# Nanobody recognition of a Kaiserbacteria carrier domain

A protein surface made of helices and loops, rich in charged side chains, poses a problem of compensation. Every polar group that a binder covers loses contact with water and needs a suitable partner in return, while nonpolar groups must fit the shape beneath them. Here the surface belongs to a carrier domain-containing protein from Candidatus Kaiserbacteria, and the binder is a 119-residue nanobody.

Target sequence: MKKTIQQKVLDIIRDLSRSEKKLDDHTLLSVKYLDEGIIDSFTLVEMIATLEQRFGIKFSAGELTSQTFRTLAGVITIVEKNLAEQKK

Starting nanobody: EVQLVESGGGVVQPGGSLRLSCAASGSSFRIRRSAWYRQAPGKQRELVALILSRGTKISADSVKGRFTISRVNAKDTVYLQMNSLRPEDTALYYCYMYIKLGGRNTLYWGQGTLVTVSS

Co-folded model of the target and the binder:
């Protein structure tokens, strides 16, 4: 079964997270994952590297420091934008 | 409790190869993910390679194409195959494993193994 971009991102985050919180998809997408301890500053490096390799993208410095990047819904939006800019 | 045993570091000439090992021992645990990090003198520790619970392998750009992380679940061992070594690869290499044991998840670090690339 082919996974959506959203499901791929959520699976990656659930693999990397060291939080014991069990959040449903909607909540996980909307929280500020650093503030909620879903991903800590140590693990953020692994998150970025994993997303870049899995999607074949490179986040810009502006994207990484943006308010949009602070939620997983925002991260997904940025991933989709980057993939659309690479389109054929 | 889980113990990590690292091995495989040493001195090697530029262009050479080394294989680092990090083995977990103990009872009734499950390895969720593992990684290799390195720290050169005077520099910050950096990610080298990561293998996720489902087996996805991630390598840092600086080592891409030269280093490969792998895992043998039957041995509870993670490897770092290091090829085409360069002097800038000289560092203390650390493994970690994120391990589930007794219903809890804990991050275990090795003590580090030194890799020196020198002619």
């Amino acid at each position: 079964m082919k996974k959506t971009i959203q499901q791929k991102v959520l699976d990656i985050i659930r693999d990397l997270s060291r939080s014991e919180k069990k959040l449903d998809d909607h909540t996980l997408l909307s929280v500020k994952y650093l503030d909620e301890g879903i991903i800590d500053s140590f693990t953020l490096v692994e998150m970025i590297a994993t997303l870049e390799q899995r999607f074949g993208i490179k986040f810009s410095a502006g994207e990484l420091t943006s308010q949009t990047f602070r939620t997983l819904a925002g991260v997904i939006t940025i991933v989709e934008k980057n993939l659309a800019e690479q389109k054929k | 409790e889980v113990q990590l045993v690292e091995s495989g570091g040493g001195v090697v000439q530029p262009g050479g190869s080394l294989r680092l090992s990090c083995a977990a021992s103990g009872s009734s645990f499950r390895i969720r993910r593992s990684a290799w990090y390195r720290q050169a003198p005077g520099k910050q520790r950096e990610l080298v390679a990561l293998i996720l619970s489902r087996g996805t392998k991630i390598s840092a750009d600086s080592v891409k194409g030269r280093f490969t992380i792998s895992r043998v679940n039957a041995k509870d061992t993670v490897y770092l195959q290091m090829n085409s070594l360069r002097p800038e690869d000289t560092a203390l290499y650390y493994c970690y494993m994120y391990i589930k044991l007794g219903g809890r998840n804990t991050l275990y670090w090795g003590q580090g193994t030194l890799v020196t690339v020198s002619s």

All structures and effects on binding are computational predictions, with nothing measured. Numbering is sequential along each chain and follows no antibody scheme. Residues belong to the nanobody unless marked as the target's.

In the starting model, R33 of CDR1 forms a salt bridge with target E46, framework aromatics cover target F42, CDR2 runs from target D15 to Q53, and CDR3 meets the target loop bearing R18 and E20. Each variant is compared with the baseline, the best design up to that point, and its replacements are carried forward only if it brings a predicted gain.

1. R32V/L52M/S53Y/Y98D gives a large predicted loss. In the baseline, L52 rests against target D15 and L16, S53 hydrogen-bonds to target D15, and Y98 lies along target R18, while R32 is peripheral. The variant has no reliable bound arrangement, so the damage cannot be traced to one replacement.

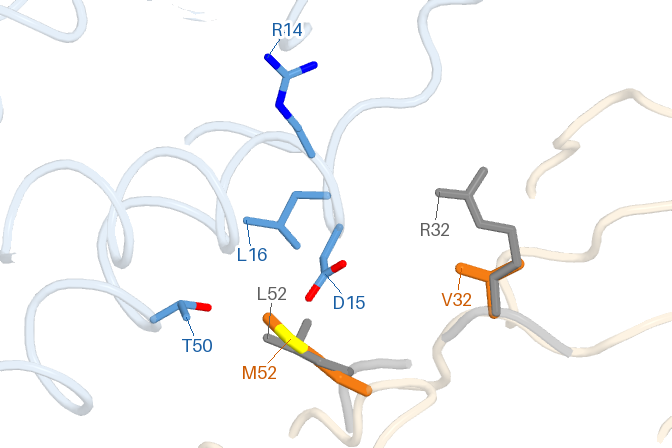
L52M and R32V near target R14, D15, L16 and T50, with old side chains in gray, new ones in orange and target residues in blue. In every panel, a dashed line is a polar contact in that particular model; some don't hold up in repeat predictions, and the text doesn't count them.

2. K57T/I58V, in CDR2, is computed to be favorable and becomes the baseline. Position 57 still bonds to target Q53 through its backbone, and valine covers target A49, T50 and Q53 as isoleucine did. Shorter β-branched side chains may suit this stretch, but the unchanged contacts do not explain the gain.

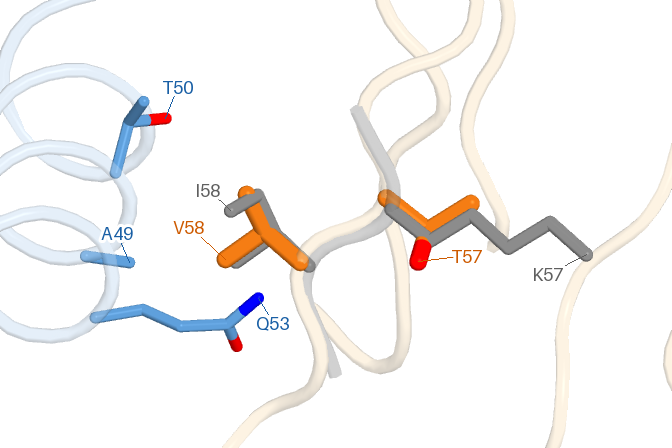
I58V and K57T beside target A49, T50 and Q53.

3. T57V/L107I is computed to be strongly unfavorable. Both replacements look mild: T57 binds through its backbone, and L107 of CDR3 only grazes target R18 and F42. Yet the complex can no longer be modelled with confidence, for reasons those contacts do not reveal.

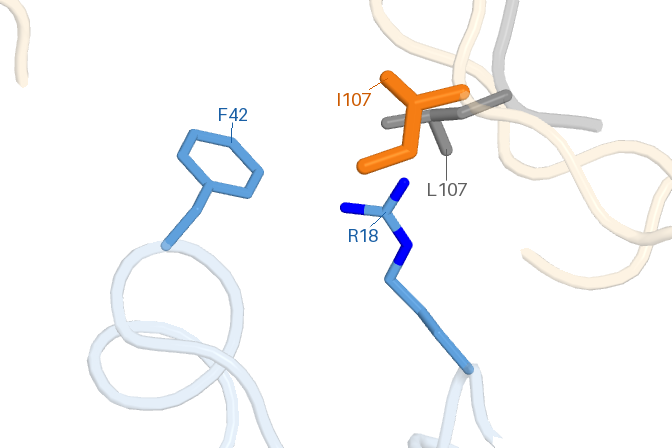
L107I near target R18 and F42.

4. L50F/S53P/Y96T/L107K brings a large predicted loss. F50 still meets target E46 and K107 reaches target F42, but proline gives up the hydrogen bonds to target D15. Threonine at 96 loses both the ring contact with target F42 and the hydrogen bond to target E46. New polar contacts elsewhere, including a salt bridge from R54 to target D15, apparently fail to compensate.

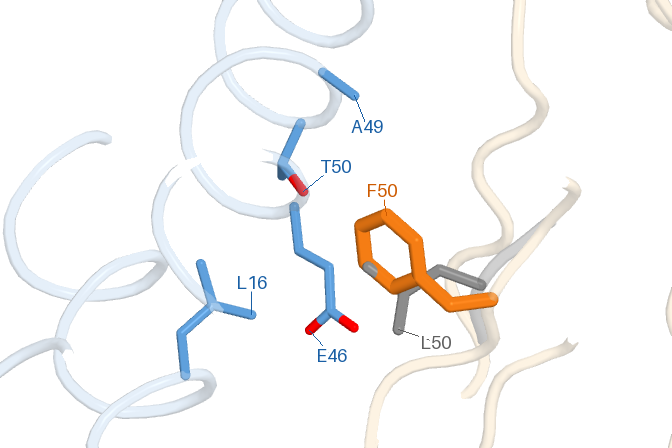
L50F among target L16, E46, A49 and T50.

5. With L52F/L107E, the predicted loss is large. A ring replaces the leucine against target D15 and L16, and a carboxylate is placed near target R18 and F42. Although an acid could pair with that arginine, no dependable model emerges to show either side chain's contribution.

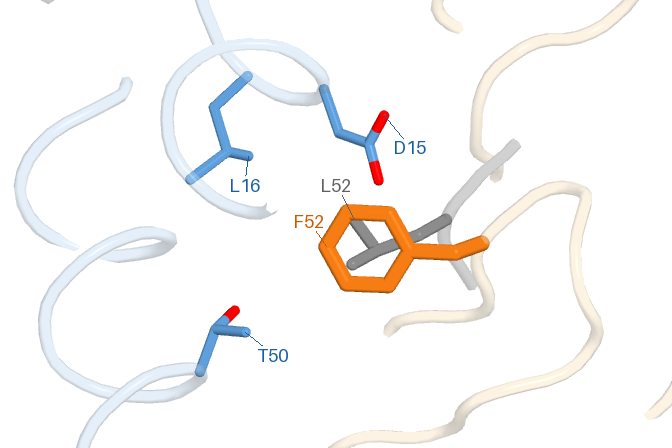
L52F near target D15, L16 and T50.

6. R33W/V58N is computed to be highly unfavorable, and the binding mode becomes uncertain. R33 bridges to target E46 and donates hydrogen bonds to the backbone of target D15 and L16, a combination that tryptophan cannot supply. Asparagine also puts a polar amide where valine covered target A49 and T50. Either could be costly.

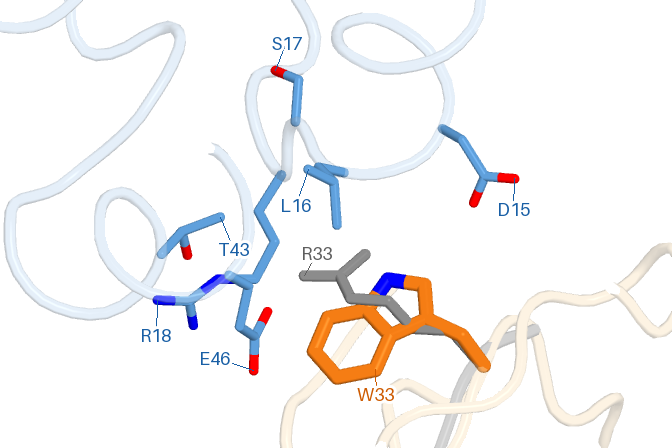
R33W overlaid on the baseline complex, with target D15, L16, R18 and E46.

7. A large predicted loss follows L52D/Y98L. Aspartate brings negative charge toward target D15 and removes nonpolar contact with target L16, while leucine removes the ring beside target R18. Repulsion and poorer packing are plausible causes, though there is no trustworthy structure to confirm them.

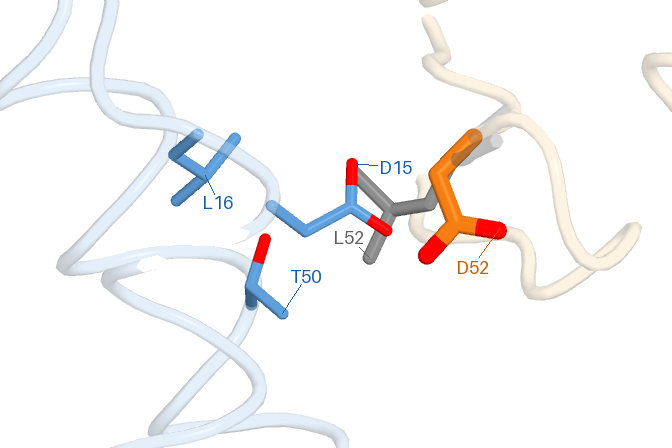
L52D overlaid on the baseline complex, with target D15, L16 and T50.

8. R30T/T57K/K100N/T106V is computed to be unfavorable. Positions 30, 100 and 106 make no persistent contact with the target before or after, and the restored K57 keeps the backbone bond to target Q53. The result agrees with a preference for threonine at 57, but does not isolate it.

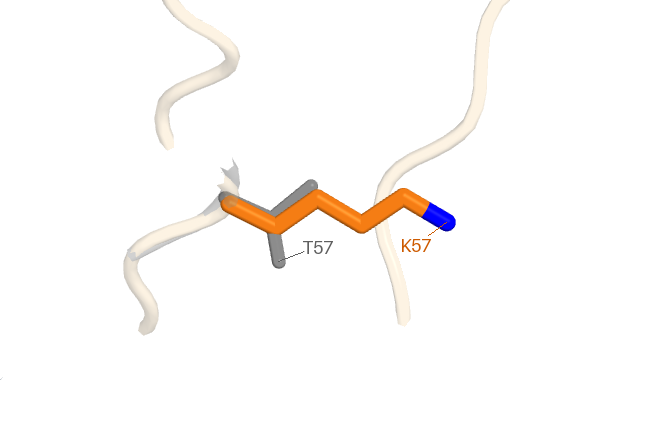
T57K, with no target residue near enough to be drawn.

9. L50F/S53D/Y98L/N105R produces a large predicted loss and no well-defined complex. It enlarges the side chain against target E46, exchanges a hydrogen-bond partner of target D15 for a like charge, and again removes the ring at 98. Any of these might outweigh what arginine at 105 could offer target E20.

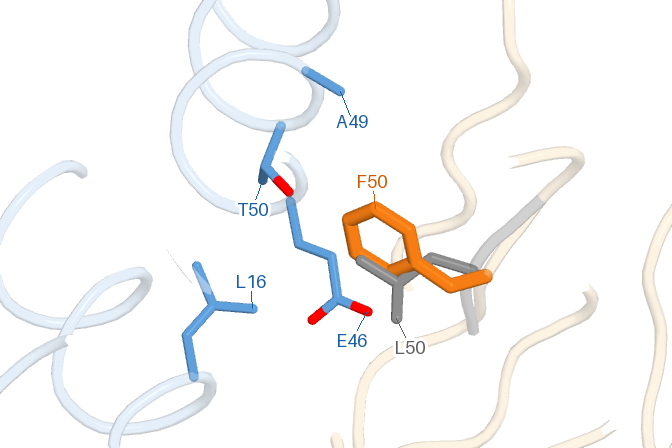
L50F near target L16, E46, A49 and T50.

10. V58E/S59R/Y98R/N105T is computed to be very unfavorable. Glutamate puts charge where valine covered target A49 and T50, and arginine at 98 would face target R18. S59 had bound target Q53 through its backbone, and N105 only brushed target E20. With the docking unresolved, misplaced charge remains an inference.

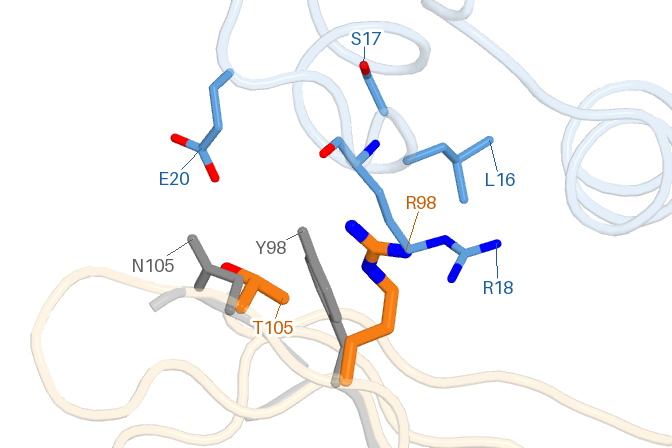
Y98R and N105T overlaid on the baseline complex, with target S17, R18 and E20.

11. For R33S/A35N, the predicted loss is again large, with no credible placement on the target. Serine lacks the reach and charge of R33, and asparagine adds bulk at the fringe of target E46. Together with variant 6, this suggests that the arginine is an anchor, although it is never replaced alone.

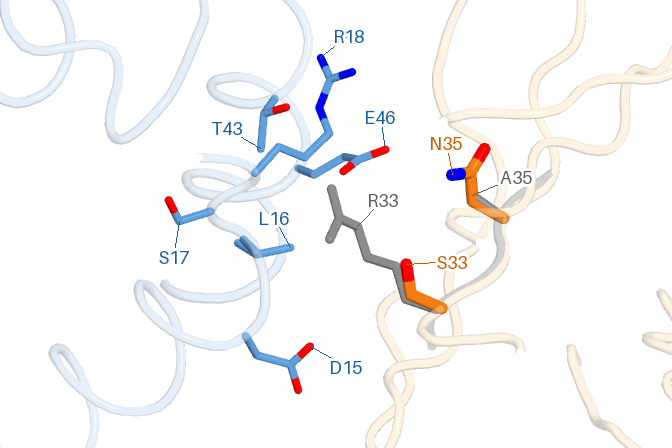
R33S and A35N overlaid on the baseline complex, with target D15, L16, T43 and E46.

12. L52F/S53Y results in a large predicted loss. F52 keeps leucine's contacts and extends to target T50, and T56 now touches target R54. Y53, however, abandons the hydrogen bonds to target D15 without finding another partner. Its bulk may be poorly accommodated in this turn.

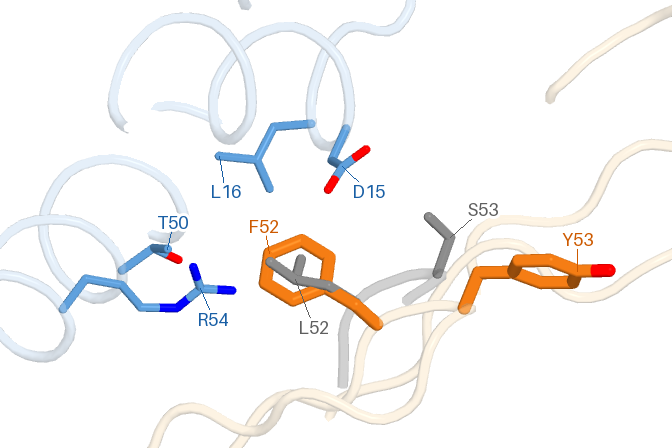
L52F and S53Y near target D15, L16, T50 and R54.

13. R32L/S59R is computed to be unfavorable. R59 preserves the backbone bond to target Q53, but L32 loses arginine's light contact with target D15, and the backbone bond from S53 to that aspartate disappears. A looser hold on this end of the target helix may be responsible.

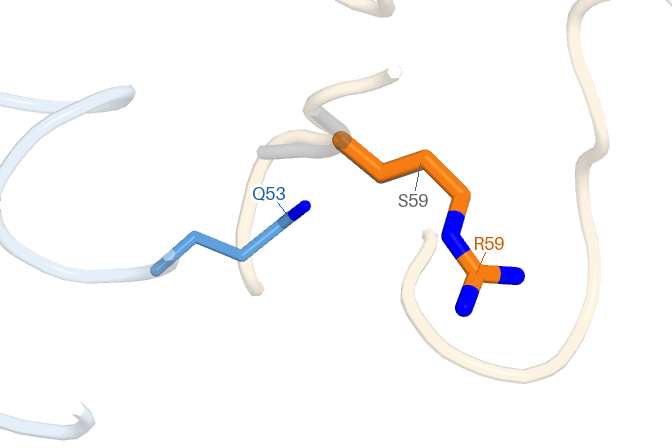
S59R beside target Q53.

14. R32S/N105R also gives a predicted loss. Serine loses touch with target D15, and R105 skims target S17 instead of pairing with target E20. Both this variant and the previous one remove R32, hinting that it matters more than its slight contact suggests.

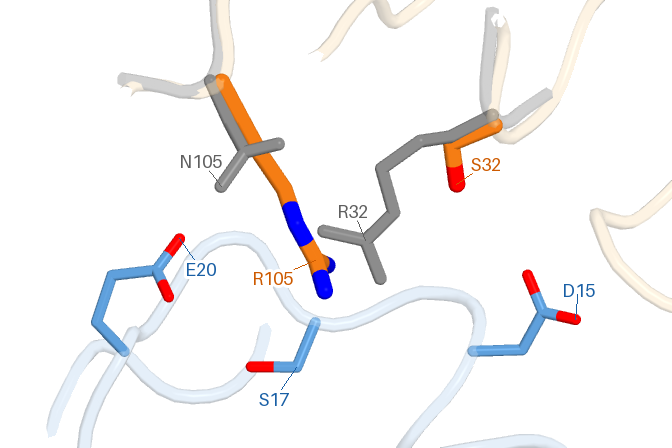
N105R and R32S near target D15, S17 and E20.

15. L52F/Y98F/I99V/L107D yields a predicted gain and becomes the baseline. D107 forms a salt bridge with target R18, F98 keeps a ring against that arginine, and F52 adds contact with target T50; V99 stays out of contact. R32 now hydrogen-bonds to the backbone of target R14, D15 and S17, where its positive charge suits the carbonyl-rich end of a helix. These additions seem to outweigh the lost hydrogen bonds from S53 to target D15 and from Y96 to target E46. Since L52F also occurs in variants 5 and 12, its value evidently depends on the accompanying replacements.

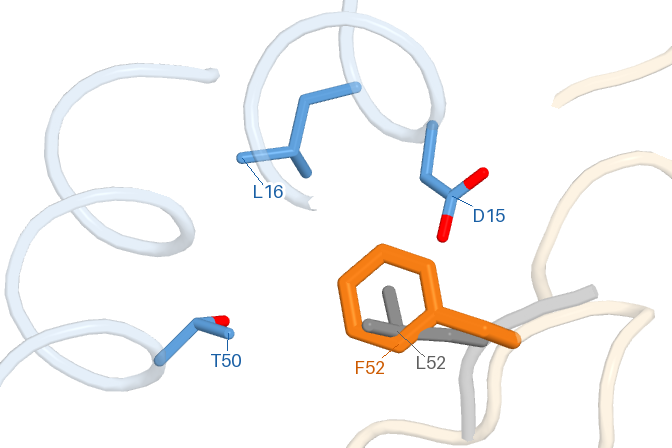
L52F against target D15, L16 and T50.

16. S53A/T56D, in CDR2, is computed to be favorable and is carried forward. Serine has already lost its target partner, so alanine sacrifices no contact. D56 forms a salt bridge with target R54 where threonine made no lasting contact, the likeliest source of the gain.

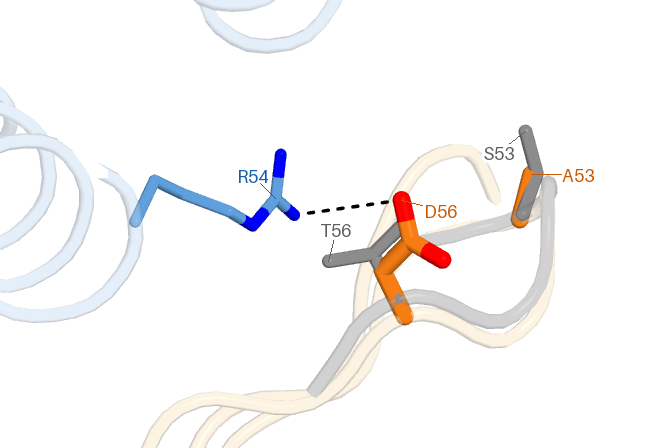
T56D and S53A with target R54.

17. L50Y/V58Y incurs a large predicted loss. Bulky rings replace the aliphatic side chains lying against target E46, A49, T50 and Q53. Crowding against the helix is a reasonable guess, since the variant cannot be placed with any certainty.

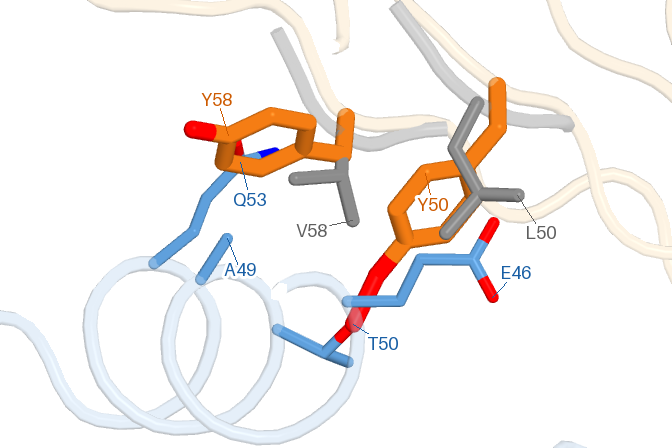
V58Y and L50Y near target E46, A49, T50 and Q53.

18. T57L/V58Y/Y96F/G103S is computed to be strongly unfavorable. L57 keeps the bond to target Q53, F96 still covers target F42, and position 103 remains marginal. Y58, though, loses contact with target T50, D56 comes near the like-charged target D15, and R32 loses its bond to that residue's backbone. The larger side chains may shift CDR2 out of its fit.

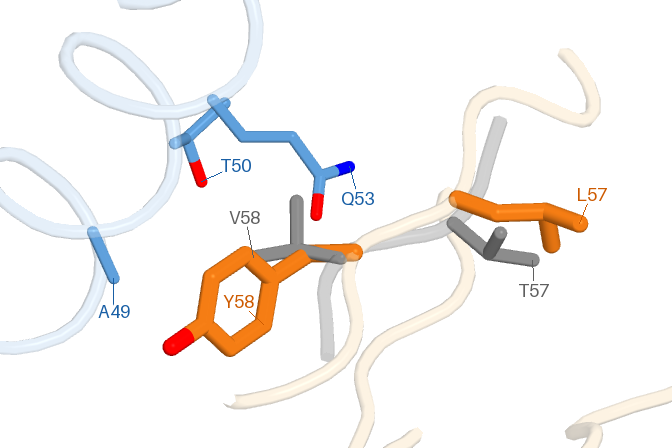
V58Y and T57L beside target A49, T50 and Q53.

19. V58T/S59M/R104Q/N105K leads to a large predicted loss. T58 gains a hydrogen bond to target T50 but loses contact with target Q53, while positions 59 and 104 keep their contacts. K105 bonds to the backbone of target S17 and S19 in place of R18, and R33 gains a bond to the backbone of target D15. R32, meanwhile, loses its bonds to target D15 and S17, so the new polar contacts may come at the expense of better ones.

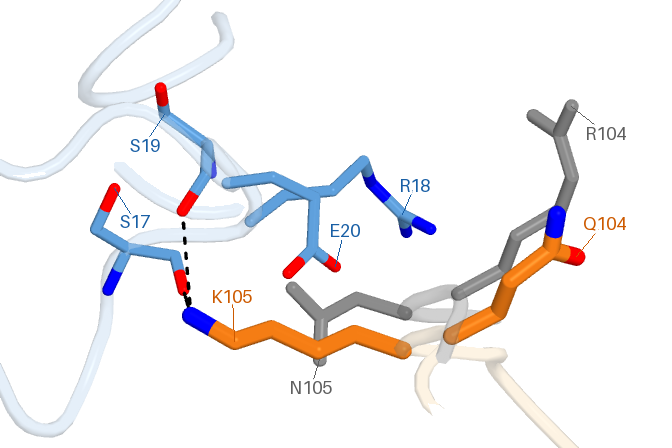
N105K and R104Q near target S17, R18, S19 and E20.

The best design is variant 16, which carries L52F/S53A/T56D/K57T/V58's parent replacement I58V from CDR2 and Y98F/I99V/L107D from CDR3. Its interface is modelled with confidence and represents a large predicted gain over the start.

Final nanobody: EVQLVESGGGVVQPGGSLRLSCAASGSSFRIRRSAWYRQAPGKQRELVALIFARGDTVSADSVKGRFTISRVNAKDTVYLQMNSLRPEDTALYYCYMFVKLGGRNTDYWGQGTLVTVSS

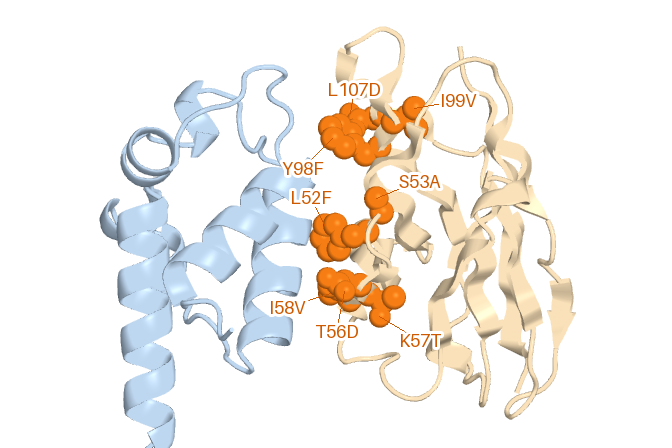
The final complex, with the target in pale blue, the nanobody in pale orange and side chains that differ from the start as orange spheres.

The predictions favor arginines at 32 and 33, which engage the target backbone from R14 to S17 and, through R33, target E46. They favor aromatic cover of target F42 by Y37, Y96 and W109, a ring at 98 against target R18, and a hydrophobic side chain at 52 over target L16. Along the target helix from E46 to Q53, the preferred set is leucine at 50, threonine at 57 and valine at 58, with backbone bonds from 57 and 59 to target Q53. Around this core, charges are matched: D56 with target R54, D61 with target K58, D107 with target R18, and the nanobody's R54 with target D15.

The changes to avoid appear to be removal of either CDR1 arginine, rings at 50 or 53, bulky or polar side chains at 58, and like charges facing target D15 or R18. Because every variant combines replacements, these preferences are inferences, best supported where they recur.